Q: The target is an acyl-CoA thioester hydrolase from Bacteroidota.

Target sequence: MFQFDPSKHYPKLMDSPAIIRFQDCDPLKHLNNAKYFDYYFNAREDQIVHFYGMTSSDFYRRHHATWVIYNHNISYVRSAWVGEIVHIFSHIIYYDTDTIVTEFFMTDYEKKEIKNLLWTTSKYIDTQTGKRTPHHEEVLRFLEQVHDPVEGFPQITHRERIKQLKAWLLEQGASQASKQ

Starting minibinder sequence: GDLSEEELLKVMKKYIIVKVIVSKDEKGGRLGNIDITLNEDVLGEYDGTRLSKQIFDLVFREIDN

Co-folded model of the target and the binder:
């Protein structure tokens, strides 16, 4: 059941592993390009339940509104392979009165290489009228807490963002090694 | 539900902007970037998640073939 609790900790960047299934791959044994969306959206739904304790259905029922996809912008860097365990990251990188942008990216299991980057822009829609509506106050409070800004957004390109992410992954690997 | 392919193509023609930048890297990758935008005037008329998946399935099928 969705209910924003301001005393609860809500991480901004979430990640989870996923196994690339045989049925989702093309004859070359790579994850089909259209199937990346299923992996991303399933992962985020699970991440929201696990880390936030809420579901999309609870949100819909409470507000009579939903985010409707306006735009997908996806870049393919490296293929994911049948049977591979990948990591899927998600966070909200932008919001305003009626819009959010969710960034997803996929890495290999060891979080060394970026495979894919997705930006999804969504508009907040009143389900009774079918029209854009401002985010409800409770929703804005949630967005303010989980918003994870990306340097240079929205002016940066996917190419520039992929460079940022590659550098970030290297830094994370270096930090992990120094702890040993 | 899902729209039929004929219905989907009519919706795409009227309401959807698709931008595709296709390139090959040195290792034979086929797609670099795809940017699909829905017409703002019809947001909320369709299930956006389901519609987007159908559009991407159709676009990738046509590109891959």
């Amino acid at each position: 059941m969705f209910q924003f609790d301001p005393s609860k900790h809500y991480p901004k960047l979430m990640d989870s592993p996923a196994i690339i299934r045989f049925q989702d791959c093309d004859p070359l044994k790579h994850l089909n390009n259209a199937k990346y969306f299923d992996y991303y959206f399933n992962a985020r739904e699970d991440q929201i339940v696990h880390f936030y304790g809420m579901t999309s259905s609870d949100f819909y029922r409470r507000h009579h509104a939903t985010w409707v996809i306006y735009n997908h912008n996806i870049s393919y860097v490296r293929s994911a392979w049948v049977g591979e365990i990948v990591h899927i990251f998600s966070h909200i990188i932008y919001y305003d009165t009626d819009t959010i942008v969710t960034e997803f990216f996929m890495t290999d299991y060891e979080k060394k290489e970026i495979k894919n980057l997705l930006w999804t822009t969504s508009k907040y829609i009143d389900t009774q009228t079918g029209k854009r509506t401002p985010h409800h106050e409770e929703v804005l409070r949630f967005l303010e807490q989980v918003h994870d800004p990306v340097e240079g957004f929205p002016q940066i390109t996917h190419r520039e963002r992929i460079k940022q992410l590659k550098a970030w992954l290297l830094e994370q690997g270096a930090s992990q090694a120094s702890k040993q | 539900g899902d729209l039929s392919e004929e219905e989907l193509l009519k919706v795409m023609k009227k309401y959807i902007i698709v931008k595709v930048i296709v390139s090959k890297d040195e290792k034979g990758g086929r797609l670099g970037n795809i940017d699909i935008t829905l017409n703002e005037d019809v947001l909320g008329e369709y299930d956006g998640t389901r519609l987007s998946k159908q559009i991407f399935d159709l676009v990738f099928r046509e590109i891959d073939n």

A: All the structures and binding outcomes here come from a model rather than from measurement.

Q: The binder's Phe60, in its second helix, rests against target Asn33, Ala34 and Tyr76. Is Phe60→His likely to strengthen binding?

A: No, it is predicted to be neutral. Histidine gives up target Ala34 and Tyr76 but hydrogen-bonds to target Asn33, perhaps an even trade. The starting design remains the template, meaning the best design so far.

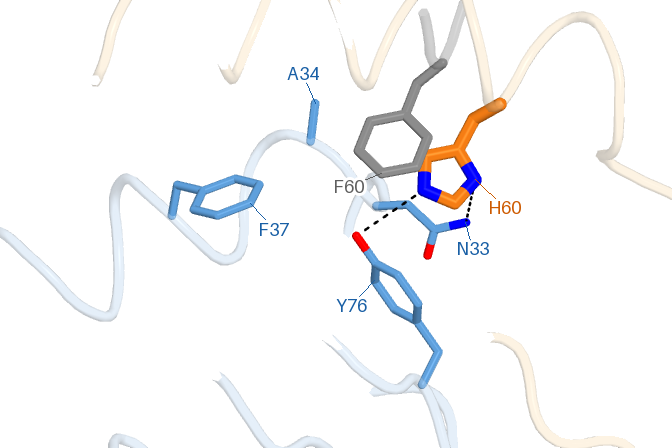
Phe60→His, with the old side chain gray, the new one orange, and target Asn33, Ala34, Phe37 and Tyr76 blue. Dashes in these pictures mark polar contacts in a single prediction; the text follows the consensus of the predictions, so the two can differ.

Q: In the binder's second strand, Gly32 makes a backbone hydrogen bond with target Tyr76. Would Gly32→Val bind better or worse than the template?

A: Far better, by prediction. Valine keeps that bond and adds side-chain contact with Tyr76. Elsewhere, binder Ser23 and Asp35 gain hydrogen bonds to target Arg159 and Asn73, and binder Glu26 gains a salt bridge to target Lys166. Valine suits strands much better than flexible glycine, so it may steady this whole region. The mutation joins the template.

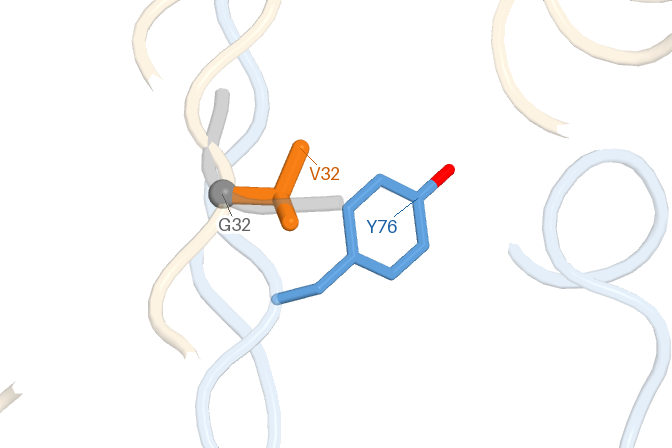
Gly32→Val beside target Tyr76.

Q: The binder's own Asn33 hydrogen-bonds to target Asn73, Ser75, His158 and the backbone of Ile74. What happens to binding with Asn33→Leu?

A: Predicted binding gets much weaker. Leucine touches target Asn73 and His158, but its side chain cannot form hydrogen bonds, which probably explains the drop. The template keeps asparagine.

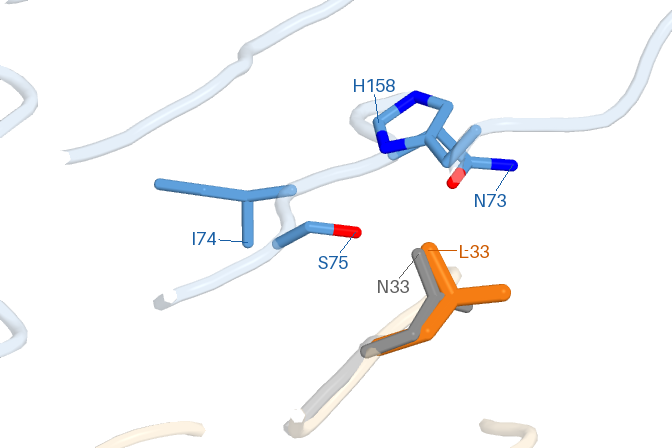
Asn33→Leu with target Asn73, Ile74, Ser75 and His158.

Q: Asn65, at the binder's tail, has no lasting contact with the target. Tell me whether Asn65→Ser gains or loses affinity.

A: Neither; computed affinity is about the same. Serine also forms no stable contact, so there is presumably little to alter. The template stands.

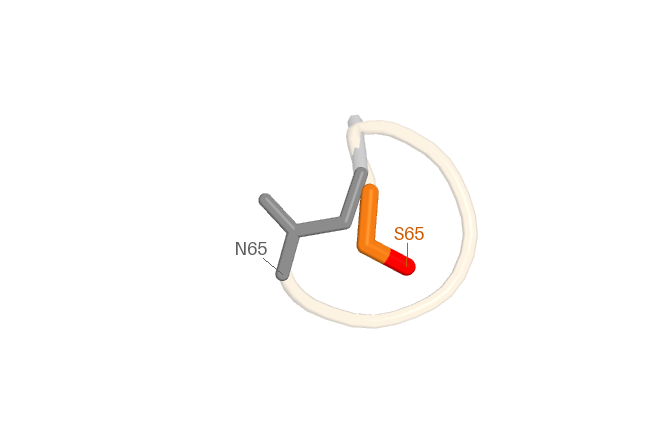
Asn65→Ser, with no target residue near enough to draw.

Q: Binder Ile34 pairs its backbone with that of target Ile74. Does Ile34→Met compromise recognition of the target?

A: No, modelled recognition is essentially unaffected. The pairing persists, and binder Lys53 picks up contact with target Phe37. This position seems to work mainly through its backbone, which either residue supplies. Isoleucine stays.

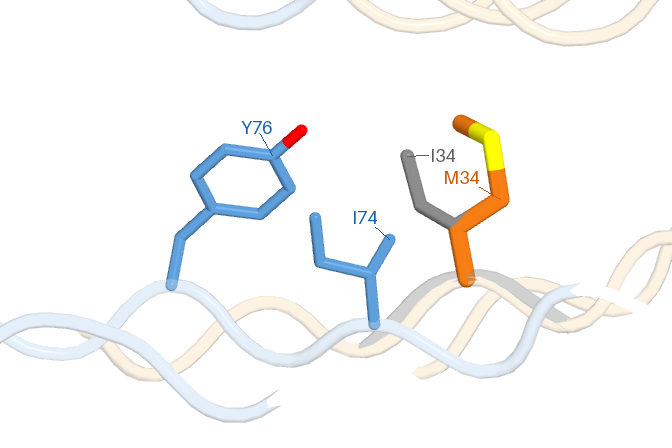
Ile34→Met near target Ile74 and Tyr76.

Q: Return to binder Asn33 and its hydrogen bonds to the target's strand and His158. Rate Asn33→Trp as positive, negative or null for affinity.

A: Strongly negative, the prediction says. Tryptophan lies against target Asn73 and His158 without reproducing those bonds, and binder Thr49 loses its contacts with target Phe37 and His72. A larger surface apparently cannot replace the small amide, so the template is unchanged.

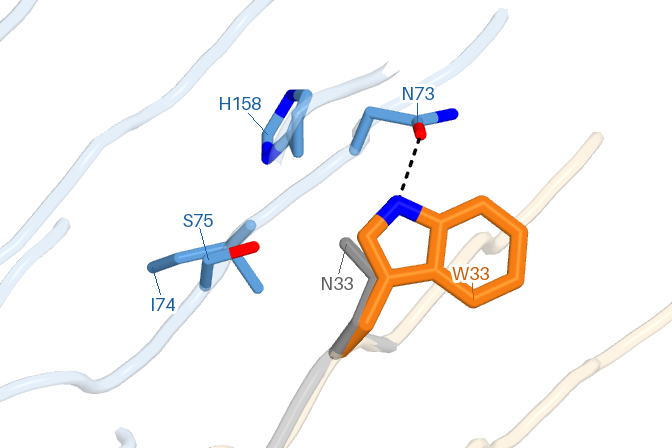
Asn33→Trp among target Asn73, Ile74, Ser75 and His158.

Q: Farther along the binder strand, Thr37 touches target Tyr70 and hydrogen-bonds to target Asn71. Is Thr37→Lys likely to strengthen binding?

A: No, it is expected to weaken it greatly. Lysine merely leans on Asn71, and binder Asp35 loses its hydrogen bond to target Asn73. Threonine's short, branched side chain probably both supports the strand and places its hydroxyl well. It is retained.

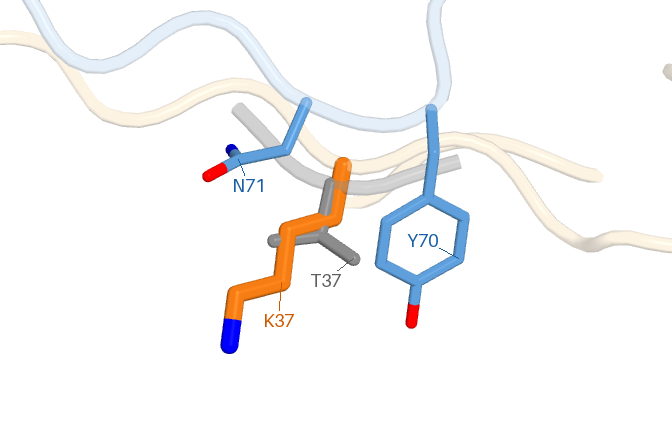
Thr37→Lys beside target Tyr70 and Asn71.

Q: Would Asn33→Phe, replacing the binder amide bonded to target Asn73, Ile74, Ser75 and His158, bind better or worse than the template?

A: Far worse in the model, so it is set aside. The ring contacts target Asn73 and His158, but the hydrogen bonds disappear, as with leucine and tryptophan. That shared loss is the likely cause, though all three are also bulkier than asparagine.

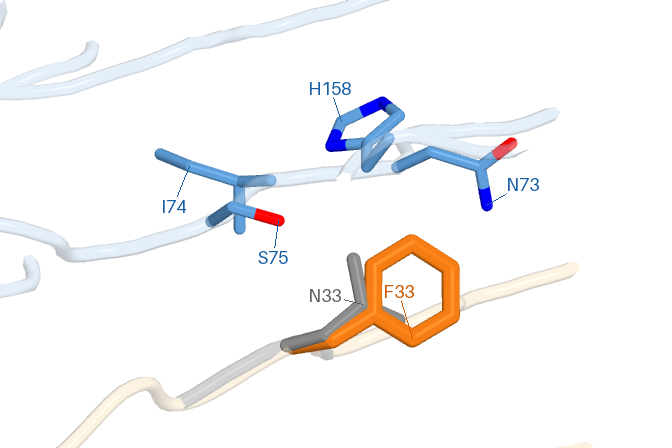
Asn33→Phe with target Asn73, Ile74, Ser75 and His158.

Q: Glu26, in a binder loop, forms a salt bridge with target Lys166. What happens if we go with Glu26→Trp?

A: Binding is predicted to weaken. Tryptophan spreads over target Arg159, Ile162 and Lys166, but the bridge is gone, and binder Lys27 now sits near the like-charged target Arg78. This positive patch seems to prefer an acidic partner, and glutamate stays.

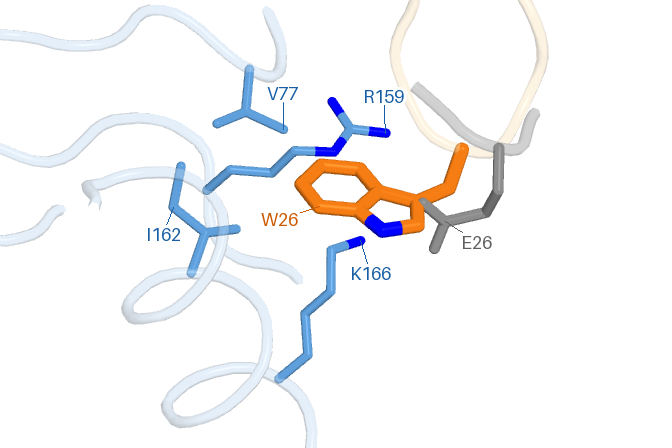
Glu26→Trp near target Val77, Arg159, Ile162 and Lys166.

Q: Gly48, in the binder's second helix, only grazes target Ile69 and His72. Tell me whether Gly48→Phe gains or loses affinity.

A: It gains a great deal of predicted affinity. The ring reaches target Ile69, Tyr70, Asn71 and His72, and binder Ile36 also meets His72. Phenylalanine probably fills space that glycine leaves empty, and it may firm up the helix too. This step gives a new template, carrying Val32 and Phe48.

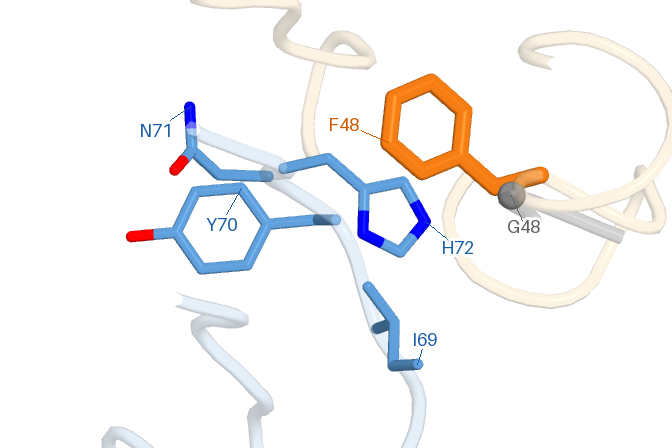
Gly48→Phe against target Ile69, Tyr70, Asn71 and His72.

Q: Leu31, in the binder's second strand, sits against target Val77. Does Leu31→Val compromise recognition?

A: No, the model shows little change. Valine still reaches Val77, so a smaller hydrophobic residue appears sufficient. The template keeps leucine.

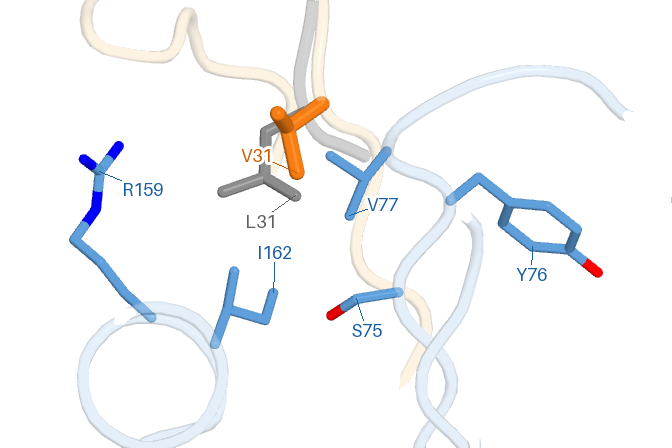
Leu31→Val with target Ser75, Tyr76, Val77, Arg159 and Ile162.

Q: The binder's helical Thr49 contacts target Phe37 and Phe41 and hydrogen-bonds to target His72. Is Thr49→Trp positive, negative or null for affinity?

A: Negative, as computed. Tryptophan touches both phenylalanines and target Asp38 but gives up the hydrogen bond, while binder Ile36 and Phe56 lose touch with target His72 and Tyr76, respectively. Its bulk may disturb the neighboring fit. Threonine remains.

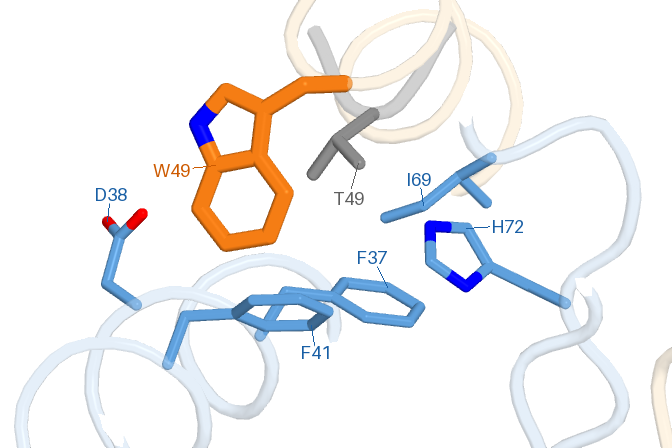
Thr49→Trp among target Phe37, Asp38, Phe41, Ile69 and His72.

Q: Gly44, in a binder loop, just brushes target Val68. Is Gly44→Leu likely to strengthen binding?

A: No, the expected effect is neutral. Leucine reaches target Ile125 and Gly130, and the contacts do not explain why that brings no benefit. The mutation is not carried forward.

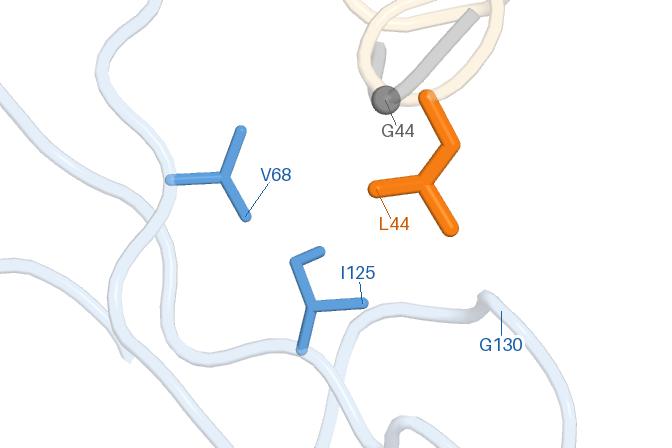
Gly44→Leu near target Val68, Ile125 and Gly130.

Q: Binder Leu38 meets target Tyr70 through both a backbone hydrogen bond and its side chain. Would Leu38→Met bind better or worse than the template?

A: Neither; the prediction is about the same. Methionine loses the side-chain contact but preserves the bond, suggesting that the backbone matters more here. Leucine stays.

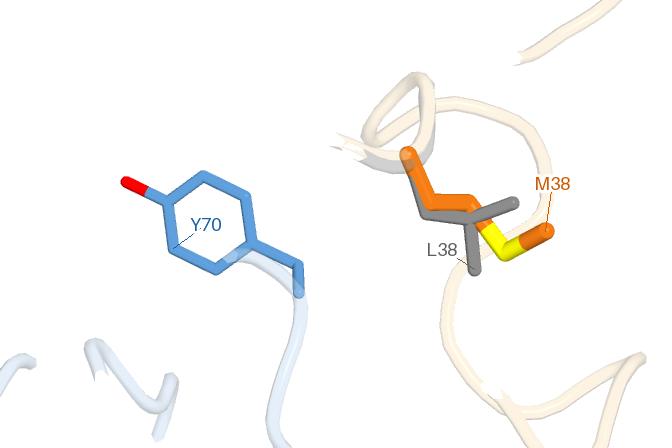
Leu38→Met beside target Tyr70.

Q: Asp57, in the binder's second helix, makes only slight contact with target Asn32 and Ala34. What happens with Asp57→Asn?

A: Very little; modelled binding is roughly unchanged. Asparagine is just as peripheral, so the charge probably contributes little. The template stands.

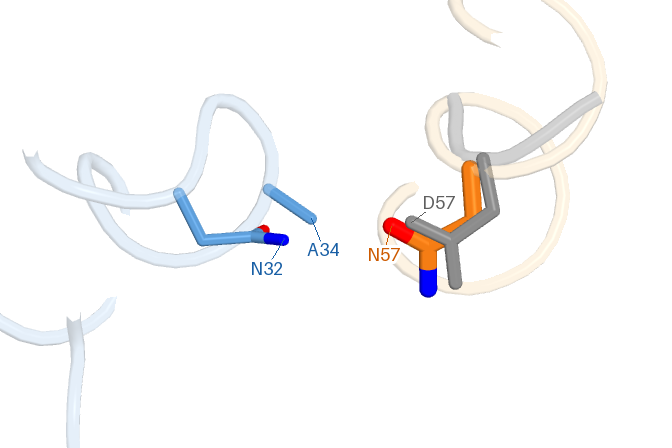
Asp57→Asn near target Asn32 and Ala34.

Q: Next door, binder Phe56 lies against target Ala34, Phe37, Ile74 and Tyr76. Tell me whether Phe56→Val gains or loses affinity.

A: It gains predicted affinity. Valine contacts target Asn33, Ala34 and Phe37. Binder Ser52 and Lys53 now reach target Phe37, and Ser52 also meets target His72, although binder Val32 and Ile36 lose side-chain contact with target Tyr76 and His72. The smaller residue may let the binder's helix settle better against the target's. Val56 enters the template.

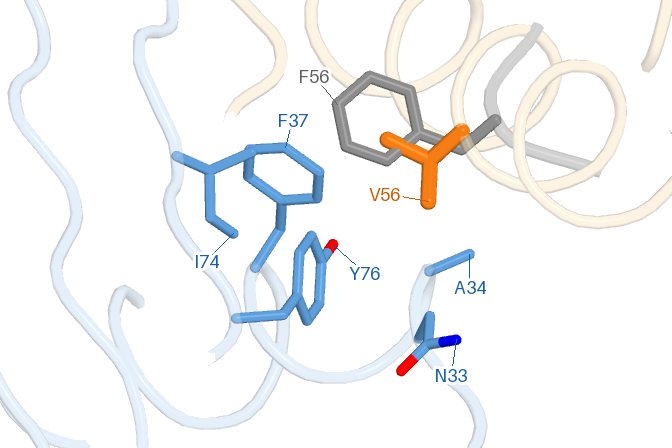
Phe56→Val with target Asn33, Ala34, Phe37, Ile74 and Tyr76.

Q: Binder Asp57 still hardly reaches target Asn32 and Ala34. Does Asp57→Met compromise recognition?

A: No, computed recognition is about the same. Methionine rests on both residues, but binder Ser52 loses target Phe37 and binder Val56 loses target Ala34, so the changes may cancel. Aspartate is kept.

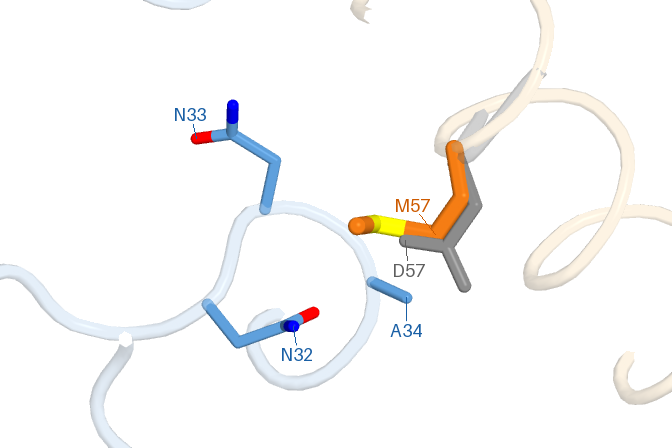
Asp57→Met beside target Asn32, Asn33 and Ala34.

Q: Which design comes out best overall?

A: The one combining Gly32→Val, Gly48→Phe and Phe56→Val. It is predicted to bind far better than the start, and its interface is modelled with confidence.

Its sequence: GDLSEEELLKVMKKYIIVKVIVSKDEKGGRLVNIDITLNEDVLGEYDFTRLSKQIVDLVFREIDN

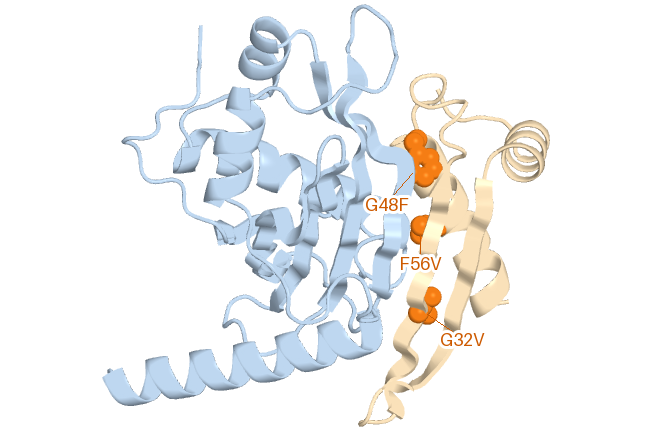
The final complex, with the target pale blue, the binder pale orange, and binder Val32, Phe48 and Val56 as orange spheres.

Q: What does this target want from a binder?

A: The predictions favor a binder strand whose positions 32, 34, 36 and 38 pair their backbones with target Tyr76, Ile74, His72 and Tyr70, with strand-friendly valine preferred to glycine at 32. Between them, the binder's short polar Asn33, Asp35 and Thr37 supply hydrogen bonds to target Asn71, Asn73, Ser75 and His158.

On the binder's second helix, they favor matching size to the site: a large aromatic at 48, a small hydrogen-bonding residue at 49, and a compact hydrophobic one at 56, the last two facing target Phe37. Around this core, the binder's acidic Asp25, Glu26 and Glu40 meet target Arg78, Lys166 and Arg132, while binder Lys53 pairs with target Asp38.

The changes to avoid, by these predictions, trade a well-placed polar interaction for bulk: large hydrophobic residues at binder position 33, lysine at 37, or tryptophan at 26 or 49. The mutations tried at binder positions 31, 34, 38, 44, 57, 60 and 65 make little predicted difference, even where they add contact.